Designing a minibinder against acyl carrier protein

The starting design is a 70-residue minibinder with three helices, and modelling cannot say with confidence where it sits on its target, an acyl carrier protein from Coriobacteriia. All structures and binding outcomes here are computed predictions, not measurements.

Target sequence: MERKEILEQVIQVVGETLDVADGVELTEDTNLKELGADSFDLLELVTALEDEFGLTLDDDDVEKIATIGQVVDAIKNAE

Starting design: SLLKRIAKLVDVIAEEAEIDPKEALRQAEKLVDFFKERVPPDESSEEVLKLKELIRNLLRYARKAVEANQ

A model of the two together, with the target as the first chain:
Amino acid sequence: MERKEILEQVIQVVGETLDVADGVELTEDTNLKELGADSFDLLELVTALEDEFGLTLDDDDVEKIATIGQVVDAIKNAE
Amino acid sequence: SLLKRIAKLVDVIAEEAEIDPKEALRQAEKLVDFFKERVPPDESSEEVLKLKELIRNLLRYARKAVEANQ
């Protein structure tokens, strides 16, 4: 998938998983913990993304995730 | 792997119990529900059995930490 398509799907999953309000803009630079995600929320998000994309993310990439862009990078690396 | 990520989260929640025991207990209880949803109750692999014990120990630890702060 192209990076733009991945980003759009990640934003949708993040919005749903973290119950983000409709008025909040989500971009590559958005920090997940600043949205209110705790460590369990991040586990749940990663699991939802693996299901959505039908892939398994690298554990080292998952450990480094702080922003939506890093999520997109992890998905590209797992393709 | 999912099981390794759960094990790491157990460590994170245990550290949180030293700072905010009630929040740590809440997260530990969510982790139990997540684990039960994903792992069959009769699963007997060594990795799963070890993880079940870690989660049980976490719950006991977090509950004691909440009681100690009351």
């Amino acid at each position: 998938m192209e990076r733009k398509e991945i980003l759009e799907q990640v934003i949708q999953v993040v919005g749903e998983t973290l119950d983000v309000a409709d008025g909040v803009e989500l971009t590559e630079d958005t920090n997940l913990k600043e949205l209110g995600a705790d460590s369990f929320d991040l586990l749940e998000l990663v699991t939802a993304l693996e299901d959505e994309f039908g892939l398994t993310l690298d554990d080292d990439d998952v450990e480094k995730i702080a922003t939506i862009g890093q999520v997109v990078d992890a998905i590209k690396n797992a393709e | 792997s999912l099981l390794k990520r759960i094990a790491k989260l157990v460590d994170v929640i245990a550290e949180e119990a030293e700072i905010d025991p009630k929040e740590a207990l809440r997260q530990a209880e969510k982790l139990v529900d997540f684990f039960k949803e994903r792992v069959p109750p009769d699963e007997s692999s060594e990795e799963v059995l070890k993880l079940k014990e870690l989660i049980r120990n976490l719950l006991r630890y977090a509950r004691k930490a909440v009681e100690a702060n009351q």

Each candidate is made by changing the best design so far. Residues belong to the binder unless they are identified as the target's.

1. Problem: Does predicted binding survive Ser1Val and Leu9Pro intact? Solution: No, it weakens, and the starting design stays. Neither design has a reliable placement, so contacts cannot explain the difference. Ser1 is at the tip of the chain, while Leu9 lies within the first helix, which proline may disrupt because it lacks a backbone hydrogen-bond donor.

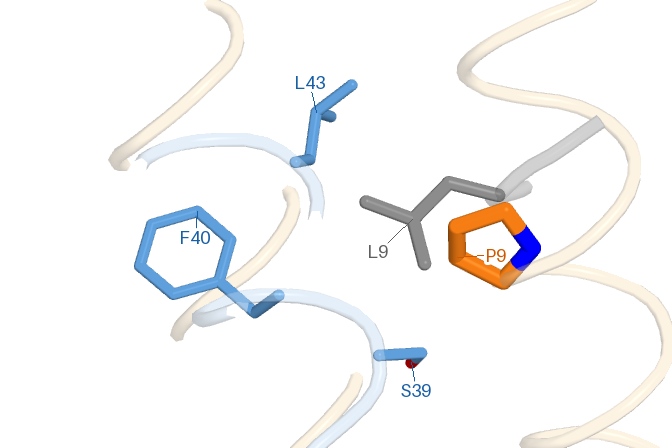
Leu9Pro near target Ser39, Phe40 and Leu43, with the old side chain gray, the new one orange and the target's residues blue. Only one of the repeated predictions is pictured each time, with dashes for its possible hydrogen bonds; the description keeps to bonds found in a majority of the models.

2. Problem: If Ile55Leu were made, would binding to the target suffer? Solution: No, predicted binding improves, and the change is carried forward. The binder now settles into a definite position, yet Leu55, in the third helix, makes no lasting contact with the target. Leucine generally suits a helix better than isoleucine, so the benefit may come through the binder's own fold.

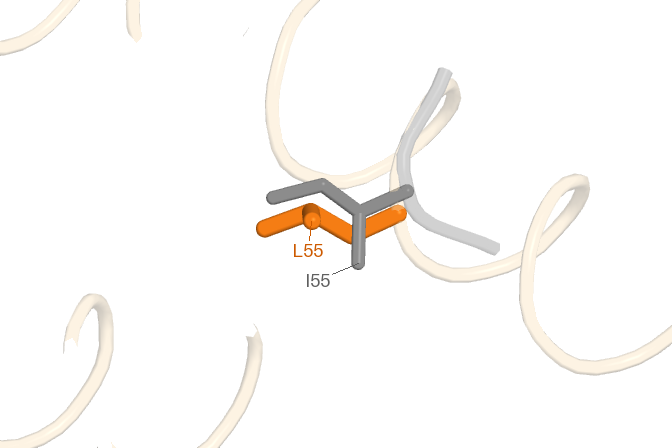
Ile55Leu, with no target residue close enough to be drawn.

3. Problem: Do Arg5Tyr and Lys8Asn weaken binding? Solution: Yes, the predicted loss is large. In the first helix, Arg5 forms salt bridges with target Glu50 and Asp59, hydrogen-bonds to the backbone of target Leu57 and rests against target Leu43. Lys8 pairs with target Glu63. The candidate has no dependable placement, plausibly because neutral side chains cannot complement this acidic patch.

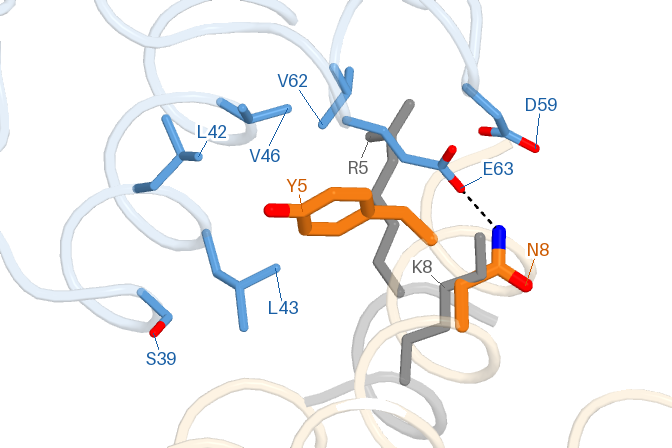
Arg5Tyr and Lys8Asn, with target residues including Leu43, Asp59 and Glu63.

4. Problem: Would Arg5Thr with Phe34Tyr disrupt binding to the target? Solution: Yes, modelled binding is severely disrupted, and the binder's position becomes uncertain. Threonine lacks the reach and charge of Arg5. Phe34, in the second helix, lies against target Phe40, Leu43 and Thr47, a largely nonpolar surface that may not suit tyrosine's hydroxyl. Either change could be responsible.

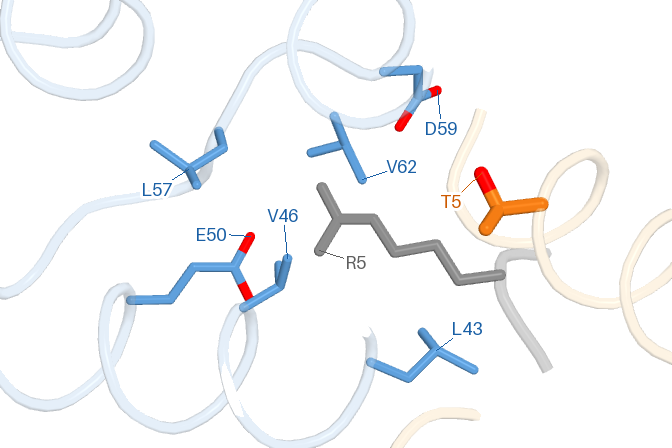
Arg5Thr, with target residues including Leu43, Glu50, Leu57 and Asp59.

5. Problem: Leu2Gly with Phe34Ile: keep or toss? Solution: Toss; predicted binding is far worse, and no clear placement remains. Leu2 only grazes target Leu43 and Thr47, but flexible glycine could loosen the start of its helix. Isoleucine keeps position 34 hydrophobic while giving up the flat ring that meets target Phe40. The two effects cannot be separated here.

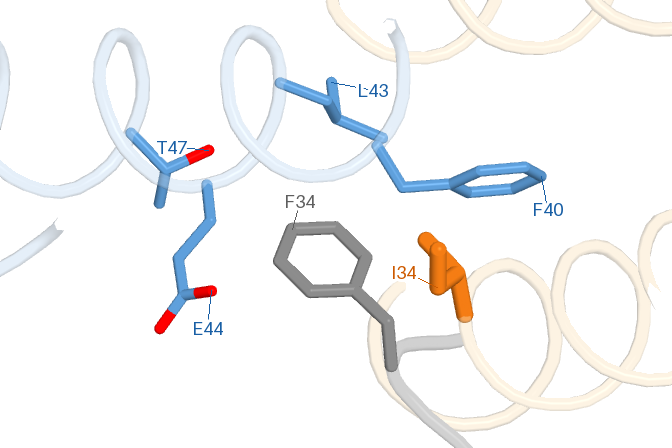
Phe34Ile beside target Phe40, Leu43, Glu44 and Thr47.

6. Problem: Does binding survive Glu43Asp and Arg56Ala intact? Solution: Yes, and it is predicted to improve greatly, so both are kept. Neither the binder's loop position 43 nor its third-helix position 56 holds on to the target, before or after. Elsewhere, Gln27 gains a hydrogen bond to the backbone of target Phe40. This suggests an indirect adjustment in how the second helix sits, though neither change can take the credit alone.

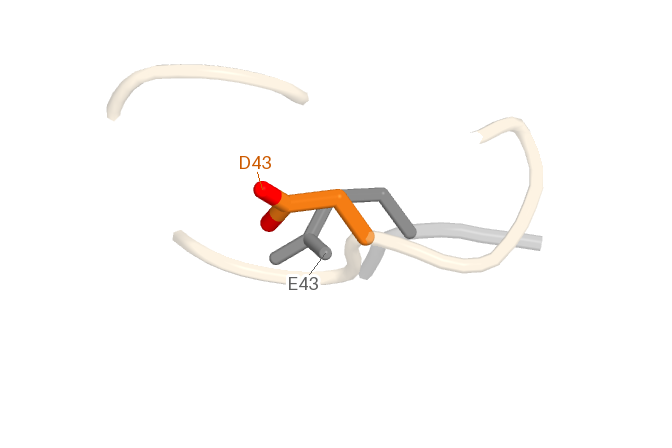
Glu43Asp, with no target residue near enough to appear.

7. Problem: If Leu9Pro and Lys30Val were made, would binding suffer? Solution: Yes, it is expected to suffer badly. Leu9 nestles against target Ser39, Phe40 and Leu43, and Lys30 leans on the same Phe40 from the second helix. The candidate cannot be placed reliably. Proline may distort the first helix, as suspected in the first candidate, and valine may be too short to stand in for lysine.

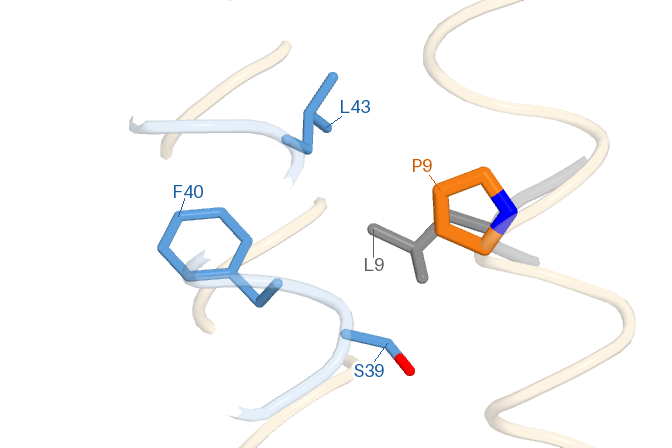
Leu9Pro, with the candidate laid onto the earlier design's pose beside target Ser39, Phe40 and Leu43.

8. Problem: Do Arg5Lys and Leu31Asp weaken binding? Solution: Yes, computed binding falls sharply, and the binder loses its defined position. Lysine retains the charge facing target Glu50 and Asp59 but lacks arginine's broad hydrogen-bonding head. Aspartate puts a charge where Leu31, in the second helix, touches target Phe40. That alone could be costly, so this candidate does not settle whether lysine could serve at position 5.

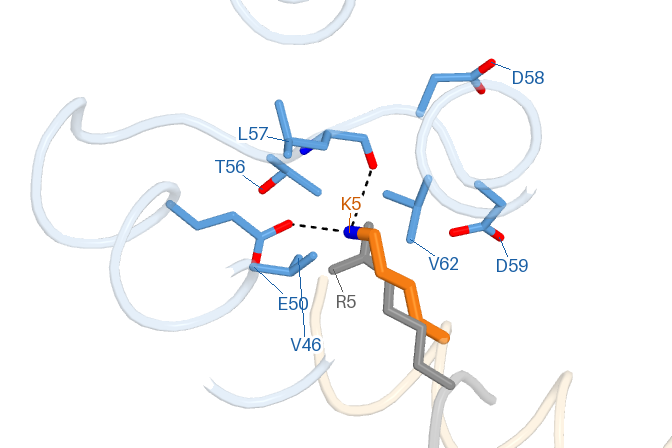
Arg5Lys, with target residues including Glu50, Leu57 and Asp59.

9. Problem: Would Arg5His and Arg38His disrupt binding? Solution: Yes, the predicted disruption is severe. Arg5's links to target Glu50, Leu57 and Asp59 disappear, as does the light touch of second-helix Arg38 on target Thr47. The binder adopts a different pose in which neither histidine engages the target. Shorter and mostly uncharged, histidine is probably a poor partner for the acidic patch.

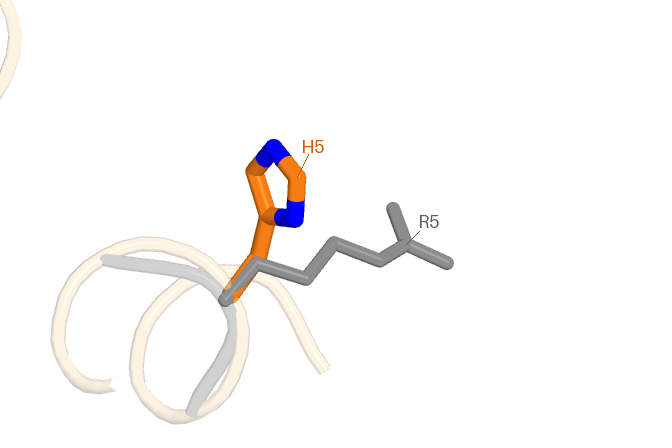
Arg5His, with the old binder laid onto the new pose and no target residue close enough to be drawn.

10. Problem: Leu31Gly with Tyr61Phe: keep or toss? Solution: Toss; modelled binding worsens greatly. Gly31 hardly reaches target Phe40, and Gln27 loses both its hydrogen bond to that residue's backbone and its contact with target Asp38. Leu2 now meets target Leu43, and Lys30 meets target Asp38 as Glu23 moves away from it, but these shifts do not compensate. Position 61, in the third helix, stays off the interface, making glycine the likelier cause.

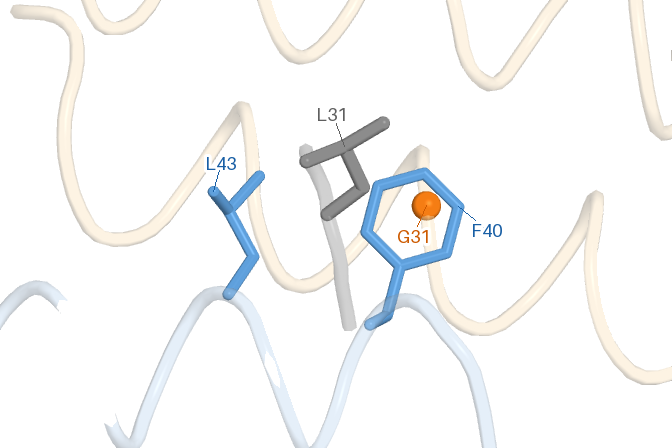
Leu31Gly beside target Phe40 and Leu43.

11. Problem: Does binding survive Phe34Met intact? Solution: No, it is predicted to be far weaker. With the ring against target Phe40, Leu43 and Thr47 replaced by a flexible chain, the binder has no trustworthy placement. Because this change comes alone, it suggests that being hydrophobic is not enough here, and that phenylalanine's rigid, flat shape matters.

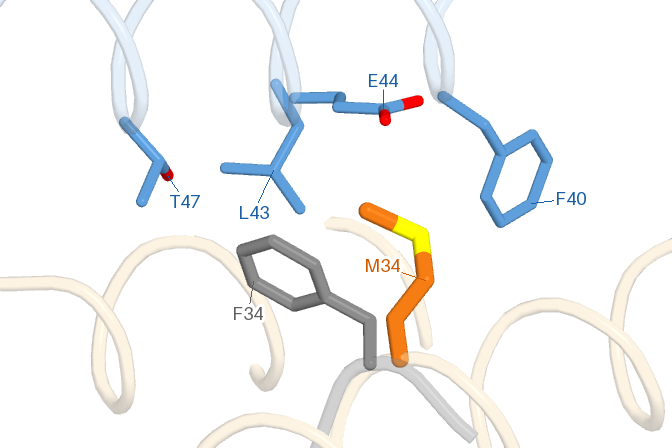
Phe34Met beside target Phe40, Leu43, Glu44 and Thr47.

12. Problem: If Glu23Lys and Gln27Phe were made, would binding suffer? Solution: Yes, predicted binding suffers heavily. Both lie in the second helix. Lys23 removes a negative charge near target Asp38, which ought to help, but finds no partner of its own. Phe27 still touches target Asp38, yet its side chain cannot make glutamine's hydrogen bond to the backbone of target Phe40. That loss may outweigh any relief from repulsion.

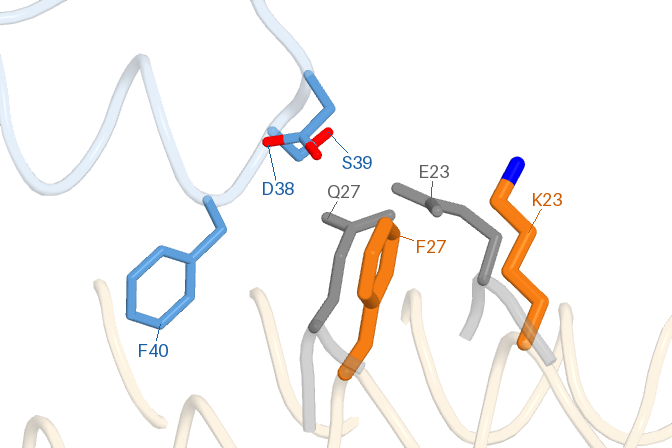
Gln27Phe and Glu23Lys near target Asp38, Ser39 and Phe40.

13. Problem: Does Leu31Gly by itself weaken binding? Solution: Yes, the computed drop is large even without Tyr61Phe. Position 31 again keeps only a glancing contact with target Phe40, and Gln27 again loses its hydrogen bond. New contacts from Ile13 to target Phe40 and from Phe34 to target Glu44 do not make up for this. Leucine's bulk probably helps seat the target's ring, and glycine may also soften the helix.

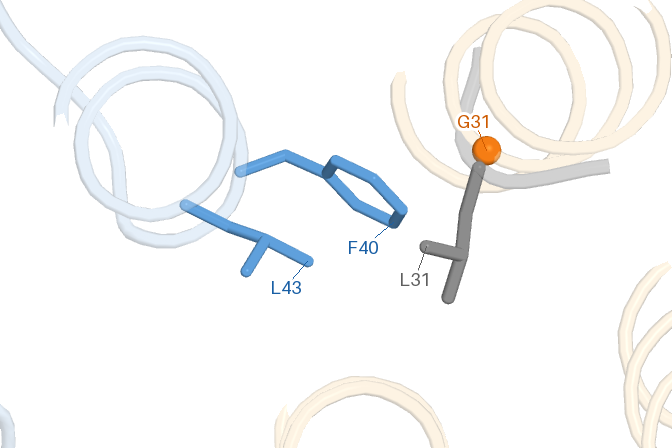
Leu31Gly, with target Phe40 and Leu43 drawn.

14. Problem: Would Lys30Leu and Phe34Gln disrupt binding? Solution: Yes, modelled binding is badly disrupted. Lys30 and Phe34 both press against target Phe40, whereas the candidate sits differently and neither replacement stays in contact with the target. Polar glutamine is a likely culprit, given that even methionine fares poorly at position 34, though losing the lysine may contribute.

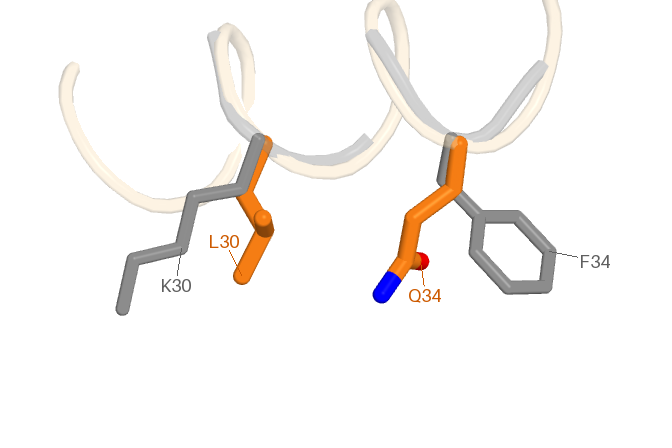
Phe34Gln and Lys30Leu, with the old binder laid onto the new pose and no target residue near enough to appear.

15. Problem: Glu37Arg with Pro41Ala: keep or toss? Solution: Keep; predicted binding improves, making this the best design so far. Glu37, in the second helix, has no regular partner on the target, but Arg37 forms a salt bridge with target Glu44. Offering a positive charge to this acidic surface is the likeliest explanation. The binder's loop position 41 remains out of contact, although an indirect contribution is possible.

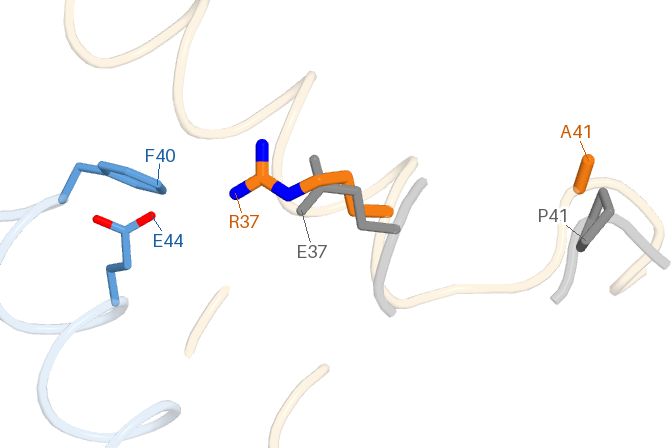
Glu37Arg and Pro41Ala, with target Phe40 and Glu44.

16. Problem: Does binding survive Lys30Phe intact? Solution: No, it weakens greatly in the prediction. In the best design so far, Lys30 lies along target Phe40 and also forms salt bridges with target Asp38 and Asp41. Phe30 contacts target Phe40 and Glu44 but cannot form those bridges. Ile13 and Gln27 gain packing against target Phe40, while Leu9 leaves target Ser39, and Glu23 and Gln27 leave target Asp38. Extra nonpolar contact apparently cannot replace the charge.

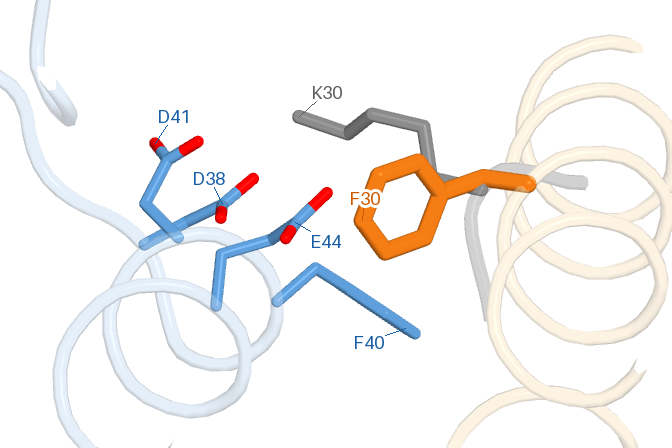
Lys30Phe among target Asp38, Phe40, Asp41 and Glu44.

17. Problem: If Ser1Asp and Lys30Arg were made, would binding suffer? Solution: Yes, it is expected to suffer. Arg30 preserves lysine's contacts with target Asp38, Phe40 and Asp41. However, Ser1's backbone hydrogen bond to target Asp59 gives way to a faint contact from Asp1, which carries the same charge as that neighbour. Gln27 also loses its hydrogen bond to target Phe40. Repulsion at the tip, a shift caused by the larger arginine, or both could be responsible.

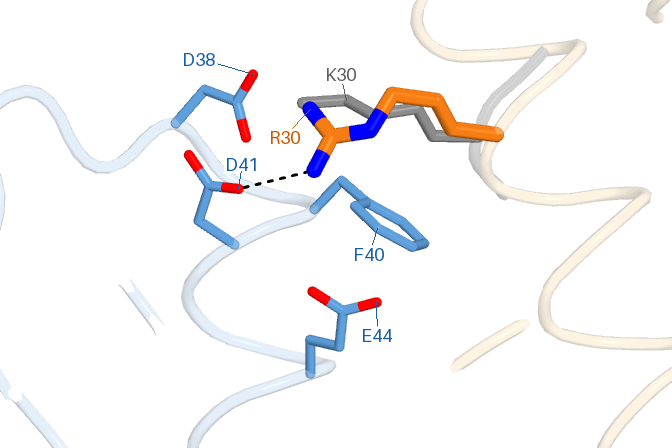
Lys30Arg among target Asp38, Phe40, Asp41 and Glu44.

18. Problem: Does Arg5Met weaken binding? Solution: Yes, predicted binding is far weaker, and the binder can no longer be placed with confidence. Methionine offers a long chain that might cover target Leu43, but it cannot reproduce the salt bridges to target Glu50 and Asp59 or the hydrogen bond to target Leu57. This lone change points to arginine's charged head as an anchor, consistent with every earlier replacement at this position.

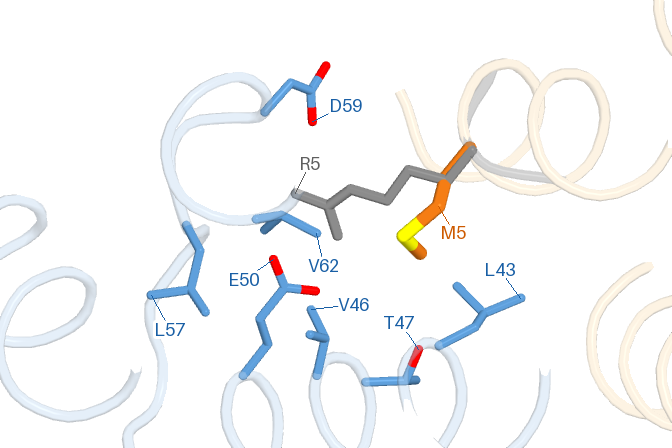
Arg5Met, with the candidate laid onto the earlier design's pose near target residues including Leu43, Glu50, Leu57 and Asp59.

19. Problem: Would Glu23Ser and Glu67Ala disrupt binding? Solution: No, they enhance predicted binding, and both are kept. Ser23 makes no persistent contact, but the like charge beside target Asp38 is gone, this time with Gln27 left in place. Glu16 gains a hydrogen bond to target Ser39, and Gln27 now rests against target Phe40. Position 67, in the third helix, stays clear of the target, so reduced repulsion at position 23 is the more direct explanation, though it is not isolated.

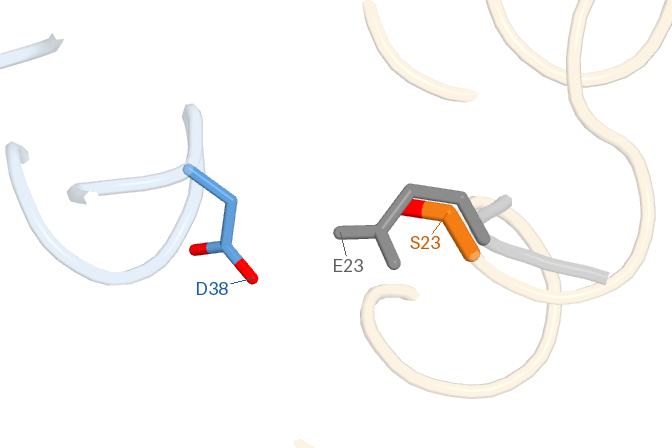
Glu23Ser near target Asp38.

This last candidate is the best design overall, with a confidently modelled interface and far better predicted binding than the start. It carries Glu23Ser, Glu37Arg, Pro41Ala, Glu43Asp, Ile55Leu, Arg56Ala and Glu67Ala.

Final design: SLLKRIAKLVDVIAEEAEIDPKSALRQAEKLVDFFKRRVPADDSSEEVLKLKELLANLLRYARKAVAANQ

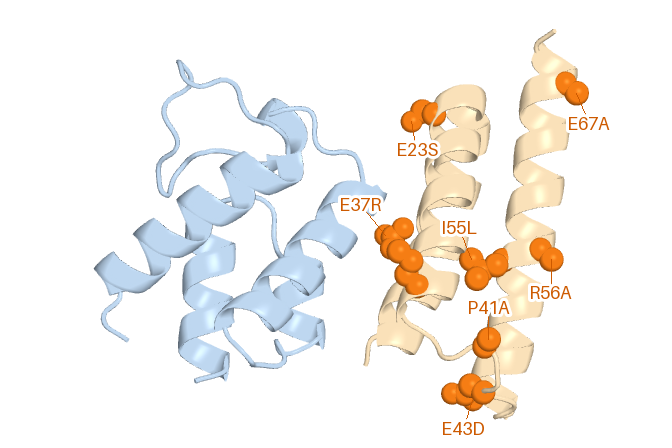
The whole final complex, with the target pale blue, the binder pale orange and side chains that differ from the start shown as orange spheres.

The predictions favor a binder whose first two helices cover target Phe40 and Leu43 with well-fitted nonpolar side chains: leucines at positions 9 and 31 and phenylalanine at 34. Beside this patch they favor hydrogen-bonding residues, with Gln27 reaching the backbone of target Ser39 and Phe40, and Glu16 meeting target Ser39.

Around the patch, they favor positive charges facing the target's acids. The best supported are Arg5, against target Glu50 and Asp59, and Lys30, against target Asp38 and Asp41. In the final design, Lys8, Arg37 and Arg38 also pair with target Glu63, Glu44 and Asp51, respectively, and Ser1 makes a backbone hydrogen bond to target Asp59. Changes away from the interface can help too, probably through the binder's fold.

The predictions argue most directly against trading Arg5 or Lys30 for a hydrophobic residue, giving up the ring of Phe34, or cutting Leu31 down to glycine. With less certainty, since these changes come in pairs, they also discourage proline in the first helix, the loss of Gln27, and acidic side chains facing the target's nonpolar patch or its own negative charges.